# Strand edges and loops at a glyoxalase-family binding site

A site that mixes exposed strand edges with long loops poses two chemical problems: its backbone groups need hydrogen-bond partners once water is displaced, and its nonpolar side chains need a complementary surface. Here a 77-residue minibinder was edited against such a site on a glyoxalase/bleomycin resistance protein/dioxygenase from an unclassified *Paenibacillus*. All structures and binding effects were computed, and none was measured experimentally.

Target sequence: MTKMRSGEQEWGSLTSLDSPIIPKGAKPHTSLYVHVEHLDASVERVRLLGGTVLVEPFDVMNLRLSTIQDPMGAVITLQSTKEAHNVRSDMTTEGLPGWLELTTTDVAVSGEFYSKLFDWKLEYRKQDSTIVFQNRGQDESGMSVVAPDHGTARSEWNVYYTAQDCGRSLIKARTLGAHSITEIQDKPGVGQFASFMGPDGMKSFIMSRE

Starting binder: MIYLNAEYYDEDDDDDLRSYIVPIFQDEDGDYYVLVNERYIEEDDDGDPVLYTVLYLYRPGDKTPLKRERRRRRLRR

Computed backbone of the complex, before any changes:
């Protein structure tokens, strides 16, 4: 049994970057984990489906991990556990993750990869013009297309953290050294979205719900 | 099920509350590292709660860490 304690969540990979134990110039390669029942078998399926294995399966603590890259370049870590410990956080609590989105240069290739790897289903939702991955009838994430350009646009997984008010959160982020702050995008009926670059070079996304 | 890079669990040991985070990162040379960030609370000799943070840096698959760092901070009541 695993529970995320209120007010004790550290911001994913952010806390790992300022420790002197970390080699200079090191950057988190992934902050997103996907649970699979049989890790080594899933890793073989990654290869068969055209993905790349960046870190071969290994054990650490009570986890077995492998970092993979999908055919469009997005990175995730597959994990298996001896006991179930991970819990997806409450989507409405401020400061916790509230949404996940894959941005990809090719939604057809990415959609096929994850659908076959994880048995997820794609759904286009005309009401808000979104593509959603579903796992056994529950939304896992959204997906959207990004245009490629000279090596700067890559497919990637993005985590949106919940904010009560995006404007206030962006002001706070700016005082803490954030830059490259986007305009607030408002989607009626859904909420507001924004992103910024932290002083460590990490991109962060926030959202508030209506 | 998609999870973030933060993992928490309760131990059945009622004297300890432990959690850990296992980020994976890559250095400038392309080498991968695994950081285990373990946190727990124990009382010192005076009975005051102390938060311990233990960091272990591994190469993926190694059983012996490359580096280890232990930090402590006394908590307020």
């Amino acid at each position: 049994m695993t529970k995320m304690r209120s007010g004790e969540q550290e911001w994913g990979s952010l806390t790992s970057l300022d420790s002197p134990i970390i080699p200079k110039g090191a950057k988190p390669h992934t902050s997103l984990y996907v649970h699979v029942e049989h890790l080594d078998a899933s890793v073989e399926r990654v290869r068969l489906l055209g993905g790349t294995v960046l870190v071969e399966p290994f054990d650490v603590m009570n986890l077995r991990l492998s970092t993979i890259q999908d055919p469009m370049g997005a990175v995730i870590t597959l994990q298996s556990t001896k006991e179930a410990h991970n819990v997806r956080s409450d989507m409405t609590t401020e400061g916790l993750p509230g949404w996940l989105e894959l941005t990809t240069t090719d939604v057809a290739v990415s959609g096929e990869f994850y659908s076959k790897l994880f048995d997820w289903k794609l759904e286009y939702r005309k009401q808000d013009s979104t593509i959603v991955f579903q796992n056994r009838g529950q939304d896992e994430s959204g997906m959207s297309v990004v245009a490629p350009d000279h090596g700067t646009a890559r497919s990637e997984w993005n985590v949106y953290y919940t904010a009560q008010d995006c404007g206030r959160s962006l002001i706070k982020a700016r005082t803490l050294g954030a830059h490259s702050i986007t305009e607030i995008q408002d989607k009626p009926g859904v909420g507001q979205f924004a992103s910024f670059m932290g002083p460590d070079g990490m991109k962060s996304f926030i959202m508030s719900r209506e | 099920m998609i999870y973030l890079n933060a993992e928490y669990y309760d131990e059945d040991d009622d004297d300890d509350l432990r959690s850990y985070i296992v980020p994976i990162f890559q250095d400038e040379d392309g080498d991968y590292y695994v950081l285990v960030n373990e946190r727990y609370i124990e009382e010192d000799d005076d009975g005051d709660p102390v938060l311990y943070t233990v960091l272990y840096l591994y190469r993926p698959g190694d059983k012996t860490p490359l580096k280890r760092e232990r930090r402590r901070r006394r908590l307020r009541r």

Each step modified the working design, meaning the best so far, and was compared with it. Residues belong to the binder unless marked as the target's.

## The binder's N-terminus and central strands

Step 1 made Met1→Leu/Tyr3→Leu/Leu57→Gly. Met1 and Tyr3 had formed backbone hydrogen bonds with target His35 and Tyr33, while Leu57 lay against target Ile21 and Pro23. The set was predicted to be harmful. Neither new leucine held a steady contact and Gly57 only grazed target Ile21, suggesting that both strand pairing and packing suffered.

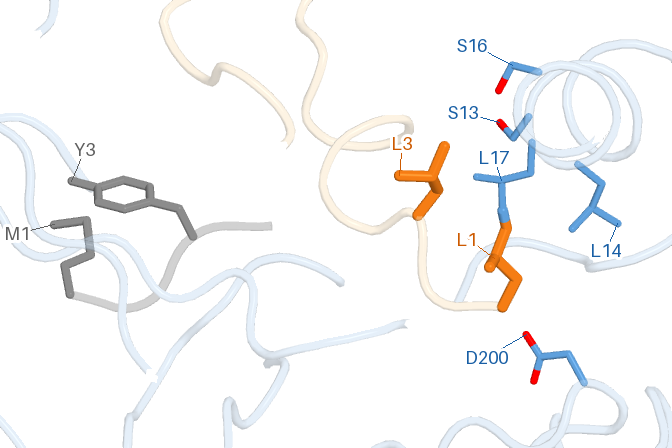
Tyr3→Leu/Met1→Leu near target Leu14 and Leu17, with the old binder overlaid on the new pose (old side chains gray, new orange, target blue). Dashes in these pictures mark polar contacts in a single prediction; the text follows the consensus of the predictions, so the two can differ.

Step 2 introduced Tyr20→Phe/Leu35→Phe/Leu57→Ile. Tyr20 had hydrogen-bonded to target Asn62, and both leucines touched target Ile21. These edits were predicted to be very harmful. The binder could not be placed reliably, so no contacts were available to explain why.

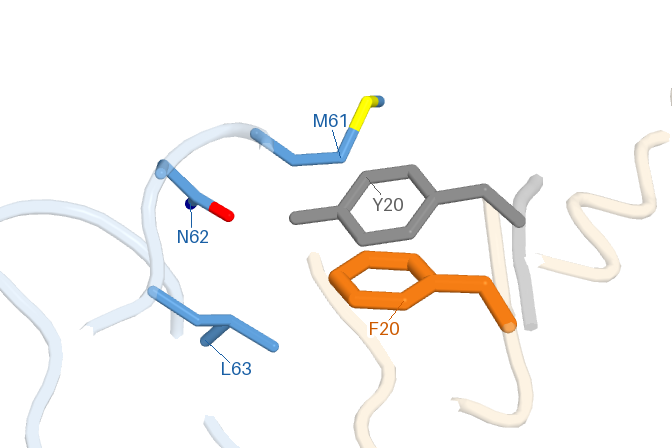
Tyr20→Phe beside target Met61, Asn62 and Leu63.

In step 3, Val36→Gly/Tyr56→Phe/Leu57→Asp altered a valine resting on target Met61, a tyrosine grazing target Ile21, and the leucine covering target Ile21 and Pro23. The prediction was strongly harmful, again without a dependable binding arrangement. Removing packing and bringing a charge to a nonpolar patch may both have contributed.

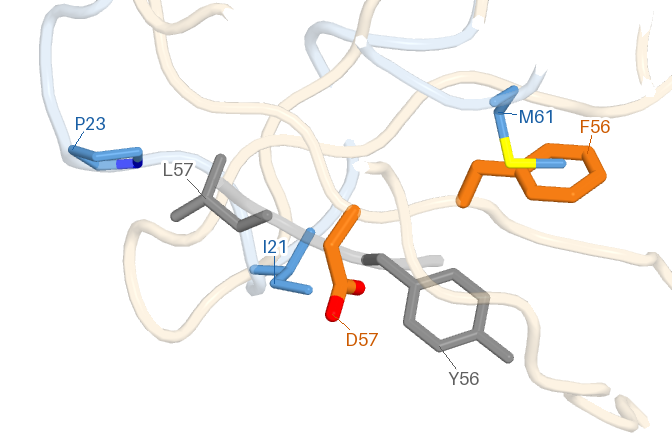
Leu57→Asp/Tyr56→Phe overlaid on the earlier pose, with target Ile21, Pro23 and Met61.

Step 4 made Tyr3→Ser/Leu4→Pro/Asp10→Glu. Tyr3 had touched target Tyr33, His35 and Asn86, Leu4 met target Pro97 and Val159, and Asp10 had no steady partner. Predicted to be helpful, the set entered the working design. The binder shifted, with Ser3 retaining the backbone bond and Pro4 still against target Pro97. Glu10 bonded to target Asn62, and the Ile24 backbone to target Tyr33. Proline's rigidity and glutamate's longer reach were plausible contributors.

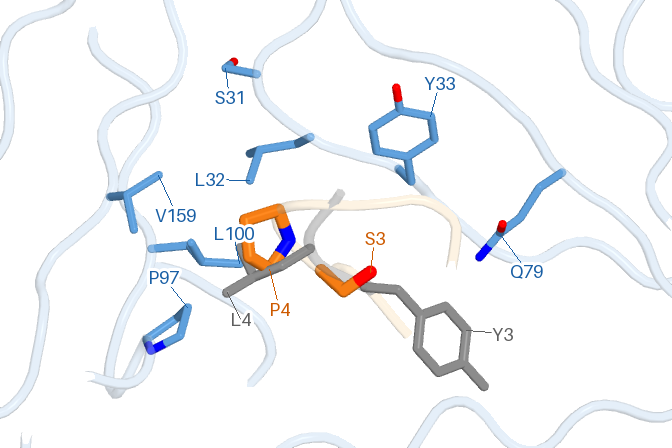
Leu4→Pro/Tyr3→Ser near target Tyr33, Pro97 and Val159.

## The target's flanking loops

Step 5 tried Glu11→Leu/Gly61→Tyr/Glu69→Tyr. Glu11 had lacked a steady contact, Gly61 brushed target Phe58, and Glu69 hydrogen-bonded to target Ser19. The change was predicted to be harmful. Tyr61 engaged target Glu56 and Phe58, but positions 69 and 71 both lost their bonds to target Ser19, which perhaps outweighed the gain.

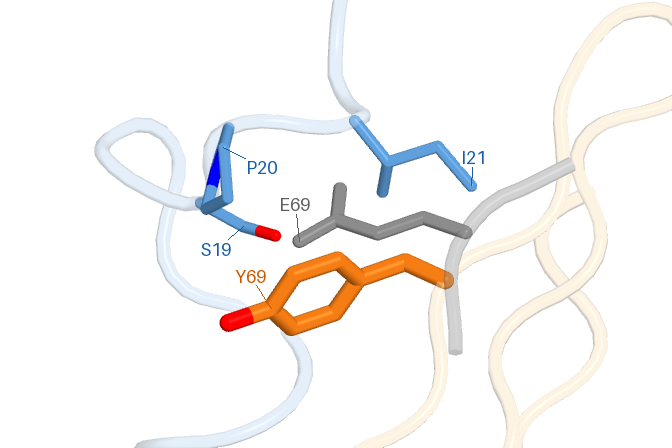
Glu69→Tyr beside target Ser19, Pro20 and Ile21.

Ala6→Val/Tyr9→Leu/Tyr56→Leu followed in step 6. Ala6 had rested on target Tyr33 and Tyr56 on target Met61, while Tyr9 skimmed target His85. A harmful effect was predicted. Val6 also reached target Leu63 and Gln79, but Leu56 made little contact and the two hydrogen bonds gained in step 4 disappeared. Extra bulk at position 6 may have displaced its neighbors.

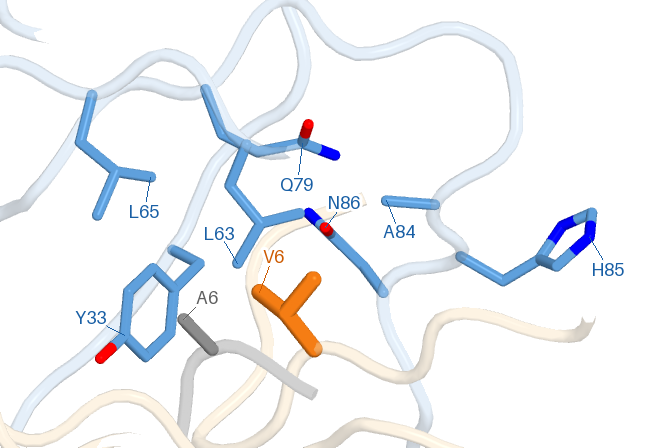
Ala6→Val among target Tyr33, Leu63 and Gln79.

Step 7 combined Ile21→Asn/Gln26→Ala/Pro60→Tyr. Ile21 had no steady partner, Gln26 bonded to target Lys27 and His29, and Pro60 sat against target Val55 and Phe58. This was predicted to be severely harmful. No trustworthy pose emerged, leaving a lost polar contact or crowding by tyrosine as conjectures.

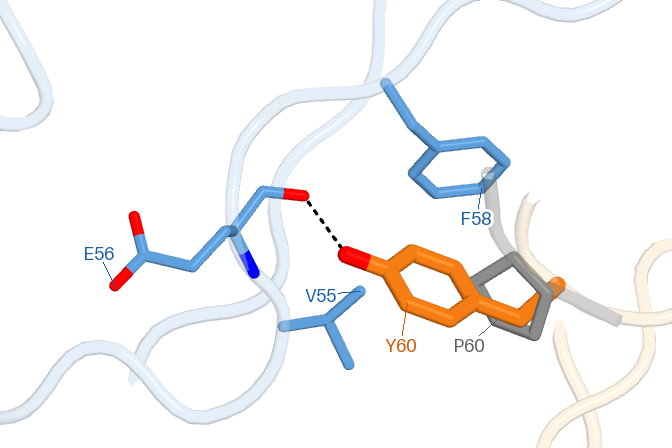
Pro60→Tyr near target Val55, Glu56 and Phe58.

Step 8 made Leu17→Ile/Tyr33→Leu/Leu55→Trp, at residues that had respectively grazed target Met4 and covered target Pro23 and Ile21. The edits were predicted to be harmful. Leu33 kept its contact and Trp55 added target Pro20, but Glu69 and Arg71 traded their bonds to target Ser19 for contact with that proline. The large indole possibly disturbed the loop's fit.

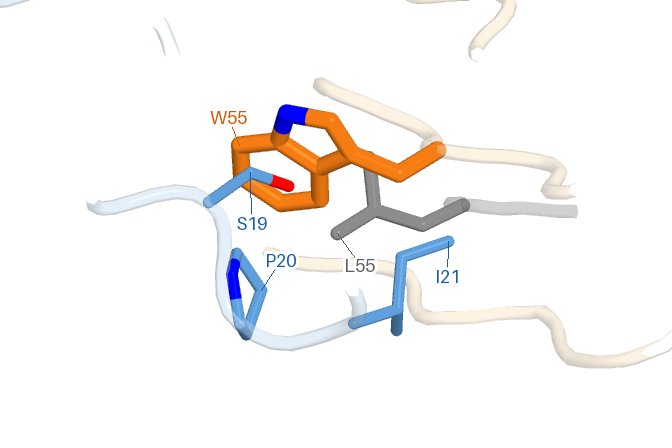
Leu55→Trp beside target Ser19, Pro20 and Ile21.

Step 9 introduced Ser19→Leu/Phe25→Leu/Arg39→Lys. Ser19 had lacked a steady contact, Phe25 spanned target Leu17, Ile22 and Ala26 through Pro28, and Arg39 brushed target Ser6 and Glu10. The combination was predicted to be helpful and was carried forward. Leu19, Lys39 and Leu51 gathered on target Trp11, Leu25 kept target Ala26 through Pro28, and Arg71 formed a salt bridge with target Asp18. Covering the tryptophan with aliphatic chains probably contributed, although no edit was isolated.

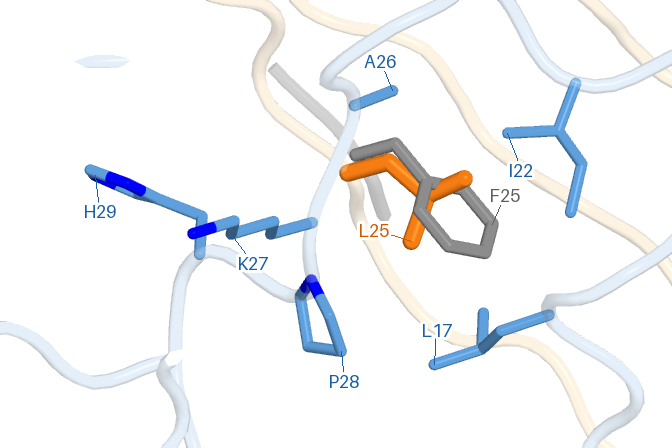
Phe25→Leu near target Ile22, Ala26, Lys27 and Pro28.

## Around target His29 and Asn62

Step 10 made Tyr8→Ser/Tyr32→Phe/Val34→Ile. Tyr8 had bonded to the backbone of target Asn62 and Tyr32 to target His29, while Val34 touched target Phe58 and Val60. The result was predicted to be very harmful. Ser8 still bonded to target Asn62 and Ile34 kept both partners, but Phe32 lacked the hydroxyl for the histidine bond, and Leu51 left target Trp11. Either loss could have mattered.

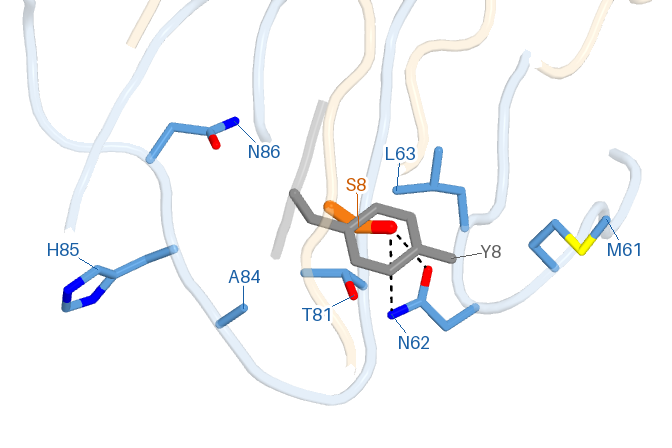
Tyr8→Ser near target Asn62 and Leu63.

In step 11, Asp15→Tyr/Tyr32→Val/Glu43→Asn replaced an unengaged aspartate and the hydrogen-bond partners of target His29 and Thr2. A strongly harmful effect was predicted. Both bonds vanished, Val32 touched only target Val55, and Leu19 left target Trp11. Tyr15 merely grazed target Met1, apparently offering little compensation.

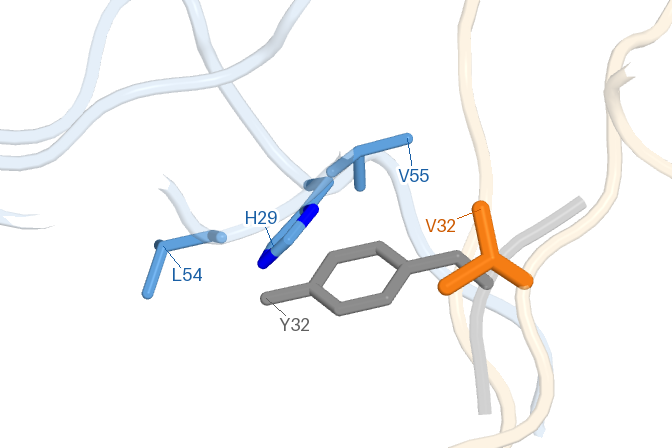
Tyr32→Val beside target His29, Leu54 and Val55.

Step 12 tried Leu25→Phe/Tyr32→Phe/Glu69→Arg. Leu25 had lain along target Ala26 through Pro28, and the other two bonded to target His29 and Ser19. The set was predicted to be harmful. Phe25 moved to target Ile22, Phe32 met target Leu54 and Val55, and Arg69 touched target Pro20. The new packing seemed a poor substitute for two hydrogen bonds.

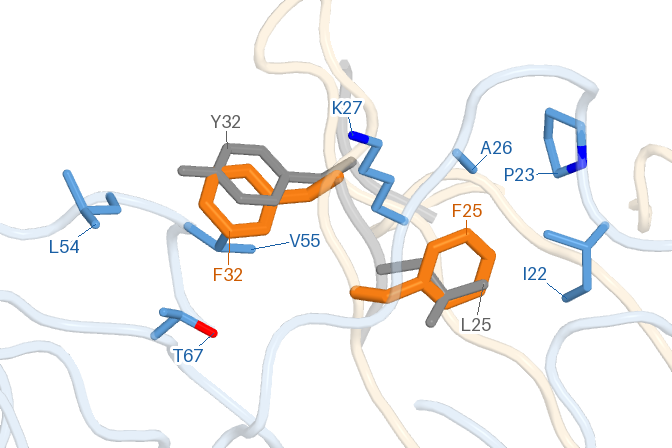
Leu25→Phe/Tyr32→Phe with target Ile22, Ala26, Leu54 and Val55.

Step 13 comprised Ser3→Ala/Tyr8→Arg/Asp15→Glu. Ser3 had paired with target Tyr33, Tyr8 lay against target Asn62 and Leu63, and Asp15 was unengaged. These edits were predicted to be severely harmful. Ala3 kept the pairing, but the binder shifted, Leu19 and Leu51 left target Trp11, and Arg8 sat near target Arg5. Lost aromatic packing and charge repulsion were likely factors.

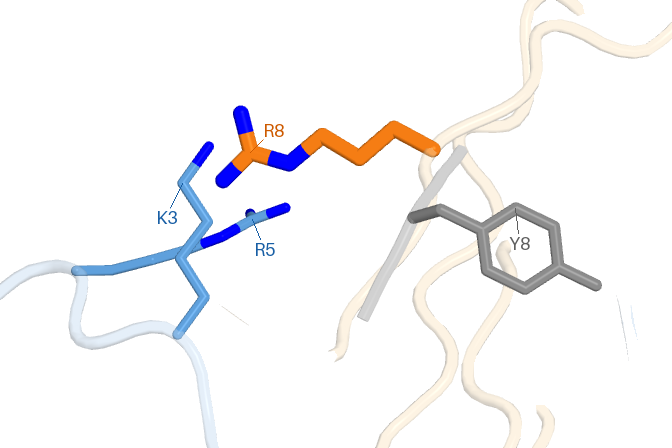
Tyr8→Arg near target Lys3 and Arg5, with the old binder overlaid on the new pose.

## The target's N-terminal arm and sheet

Step 14 made Asp16→Val/Ile24→Leu/Leu55→Glu, at residues touching target Met1, Phe58 and Ser16 respectively. The predicted effect was harmful. Val16 lost contact, and Leu24 kept its backbone bonds but exchanged target Phe58 for Thr67. Glu55 bonded to target Ser19 in place of Glu69, while the Arg71 salt bridge broke, suggesting that the added carboxylate upset this polar network.

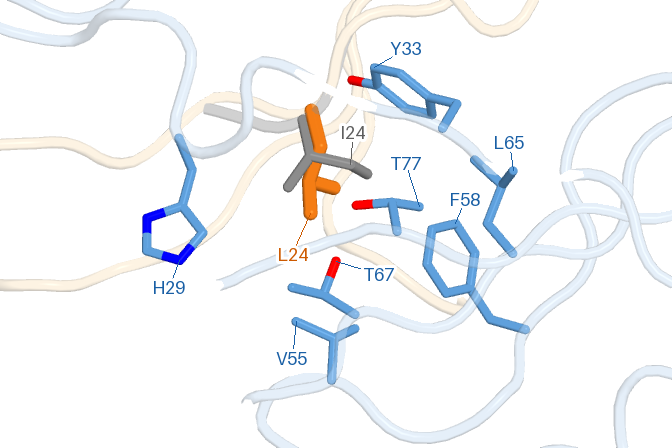
Ile24→Leu among target His29, Tyr33, Phe58 and Thr67.

Step 15 introduced Ser3→Ala/Glu69→Asp/Arg71→Leu. Ser3 had bonded to target Tyr33, Glu69 to target Ser19, and Arg71 to target Ser16 and Asp18. The set was predicted to be harmless but no real gain, and was not retained. Ala3 and Asp69 preserved their bonds, while Leu71 lost the arginine's. Those were apparently dispensable, or offset by new packing of Asp69 and Leu55 against target Ile21.

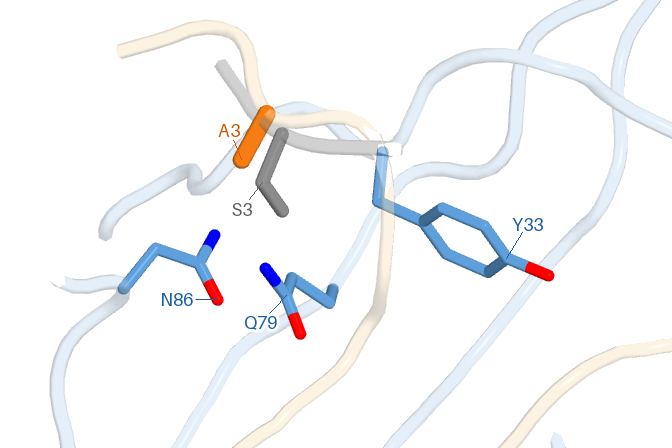
Ser3→Ala near target Tyr33, Gln79 and Asn86.

Leu19→Pro/Leu25→Phe/Val34→Ile formed step 16. Leu19 had covered target Trp11 and Gly12, Leu25 target Ala26 through Pro28, and Val34 target Phe58 and Val60. The change was predicted to be very harmful. In a shifted pose, Phe25 reached target Trp11 and Ile34 kept its partners, but Pro19 disengaged and Tyr8 left target Asn62. Proline, lacking an amide hydrogen, may have distorted its strand.

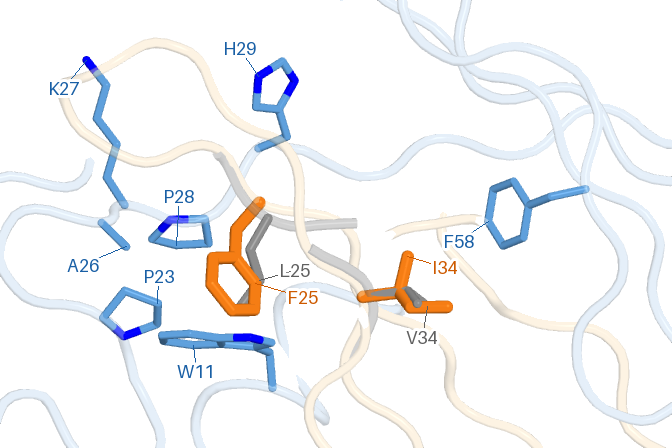
Leu25→Phe/Val34→Ile with target Trp11, Pro23, Ala26 and Phe58.

Step 17 tried Tyr33→Phe/Ile41→Met/Leu51→Pro. Tyr33 had touched target Pro23, Ile41 target Thr2 and Met4, and Leu51 target Trp11. Together they were predicted to be harmful. Phe33 held its contact, whereas Met41 and Pro51 had no steady partners, which probably left the target's arm less well supported.

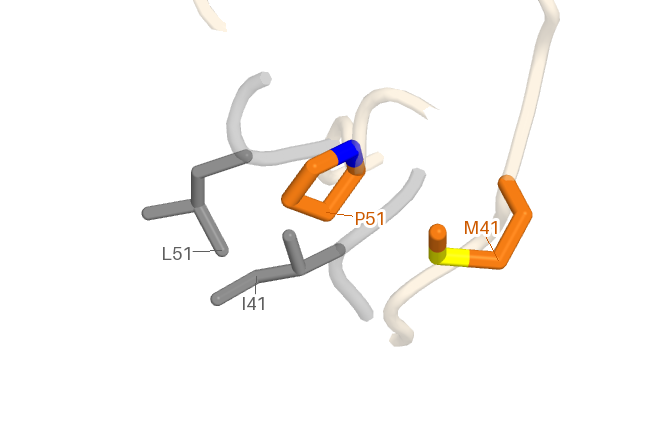
Ile41→Met/Leu51→Pro, with the old binder overlaid on the new pose and no target residue close enough to draw.

Step 18 made Ile2→Thr/Glu10→Val/Tyr58→Arg. Ile2 had nestled among target Leu32, Val34, Leu100, Trp120 and Glu140, Glu10 by now only brushed target Asn62, and Tyr58 covered target Val60 and Met61. The edits were predicted to be harmful. The pose shifted and Arg58 bonded to the backbone of target Asp59, but Val10 was unengaged and Thr2 scarcely reached target Val34. A smaller, polar residue probably suited that largely nonpolar pocket poorly.

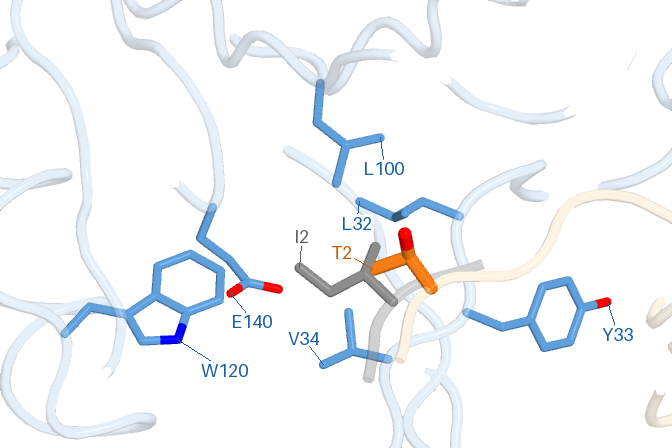
Ile2→Thr with target Leu32, Val34, Leu100 and Trp120.

## The whole interface

The best design arose at step 9 and carried Tyr3→Ser/Leu4→Pro/Asp10→Glu together with Ser19→Leu/Phe25→Leu/Arg39→Lys. It was predicted to be far better than the start, with a confidently modelled interface.

Final binder: MISPNAEYYEEDDDDDLRLYIVPILQDEDGDYYVLVNEKYIEEDDDGDPVLYTVLYLYRPGDKTPLKRERRRRRLRR

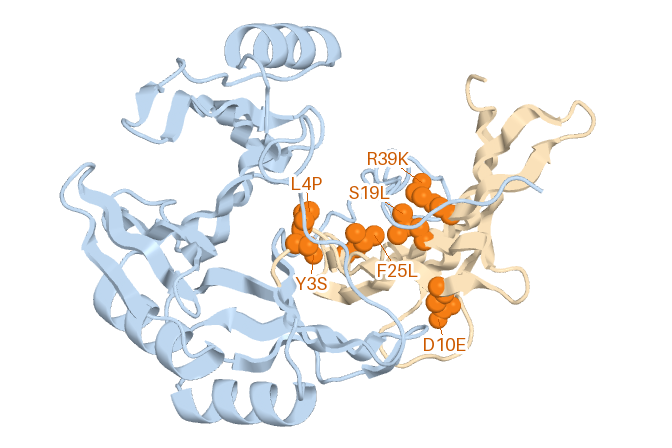
The final complex, with the target pale blue, the binder pale orange and side chains that differ from the start as orange spheres.

Because edits came in threes, preferences at single positions remained inferences. The predictions favored backbone pairing from binder positions 1 and 3 to target His35 and Tyr33, and from 24 and 26 to target His29 and Lys27. A small serine or alanine sufficed at position 3.

Around that framework, they favored aliphatic side chains on nonpolar patches: Ile2 in the pocket by target Trp120, Leu19 and Leu51 on target Trp11, Leu25 along target Ala26 through Pro28, and Leu57 on target Ile21 and Pro23. Tyrosines at 8 and 32 combined packing with hydrogen bonds to target Asn62 and His29, and either acidic residue at 69 served target Ser19.

The predictions disfavored sets that removed the Tyr32 hydroxyl, replaced Tyr8 or Leu57, made position 2 polar, put proline at strand positions 19 or 51, or brought bulky rings beside target Ser19 at the expense of its hydrogen bonds.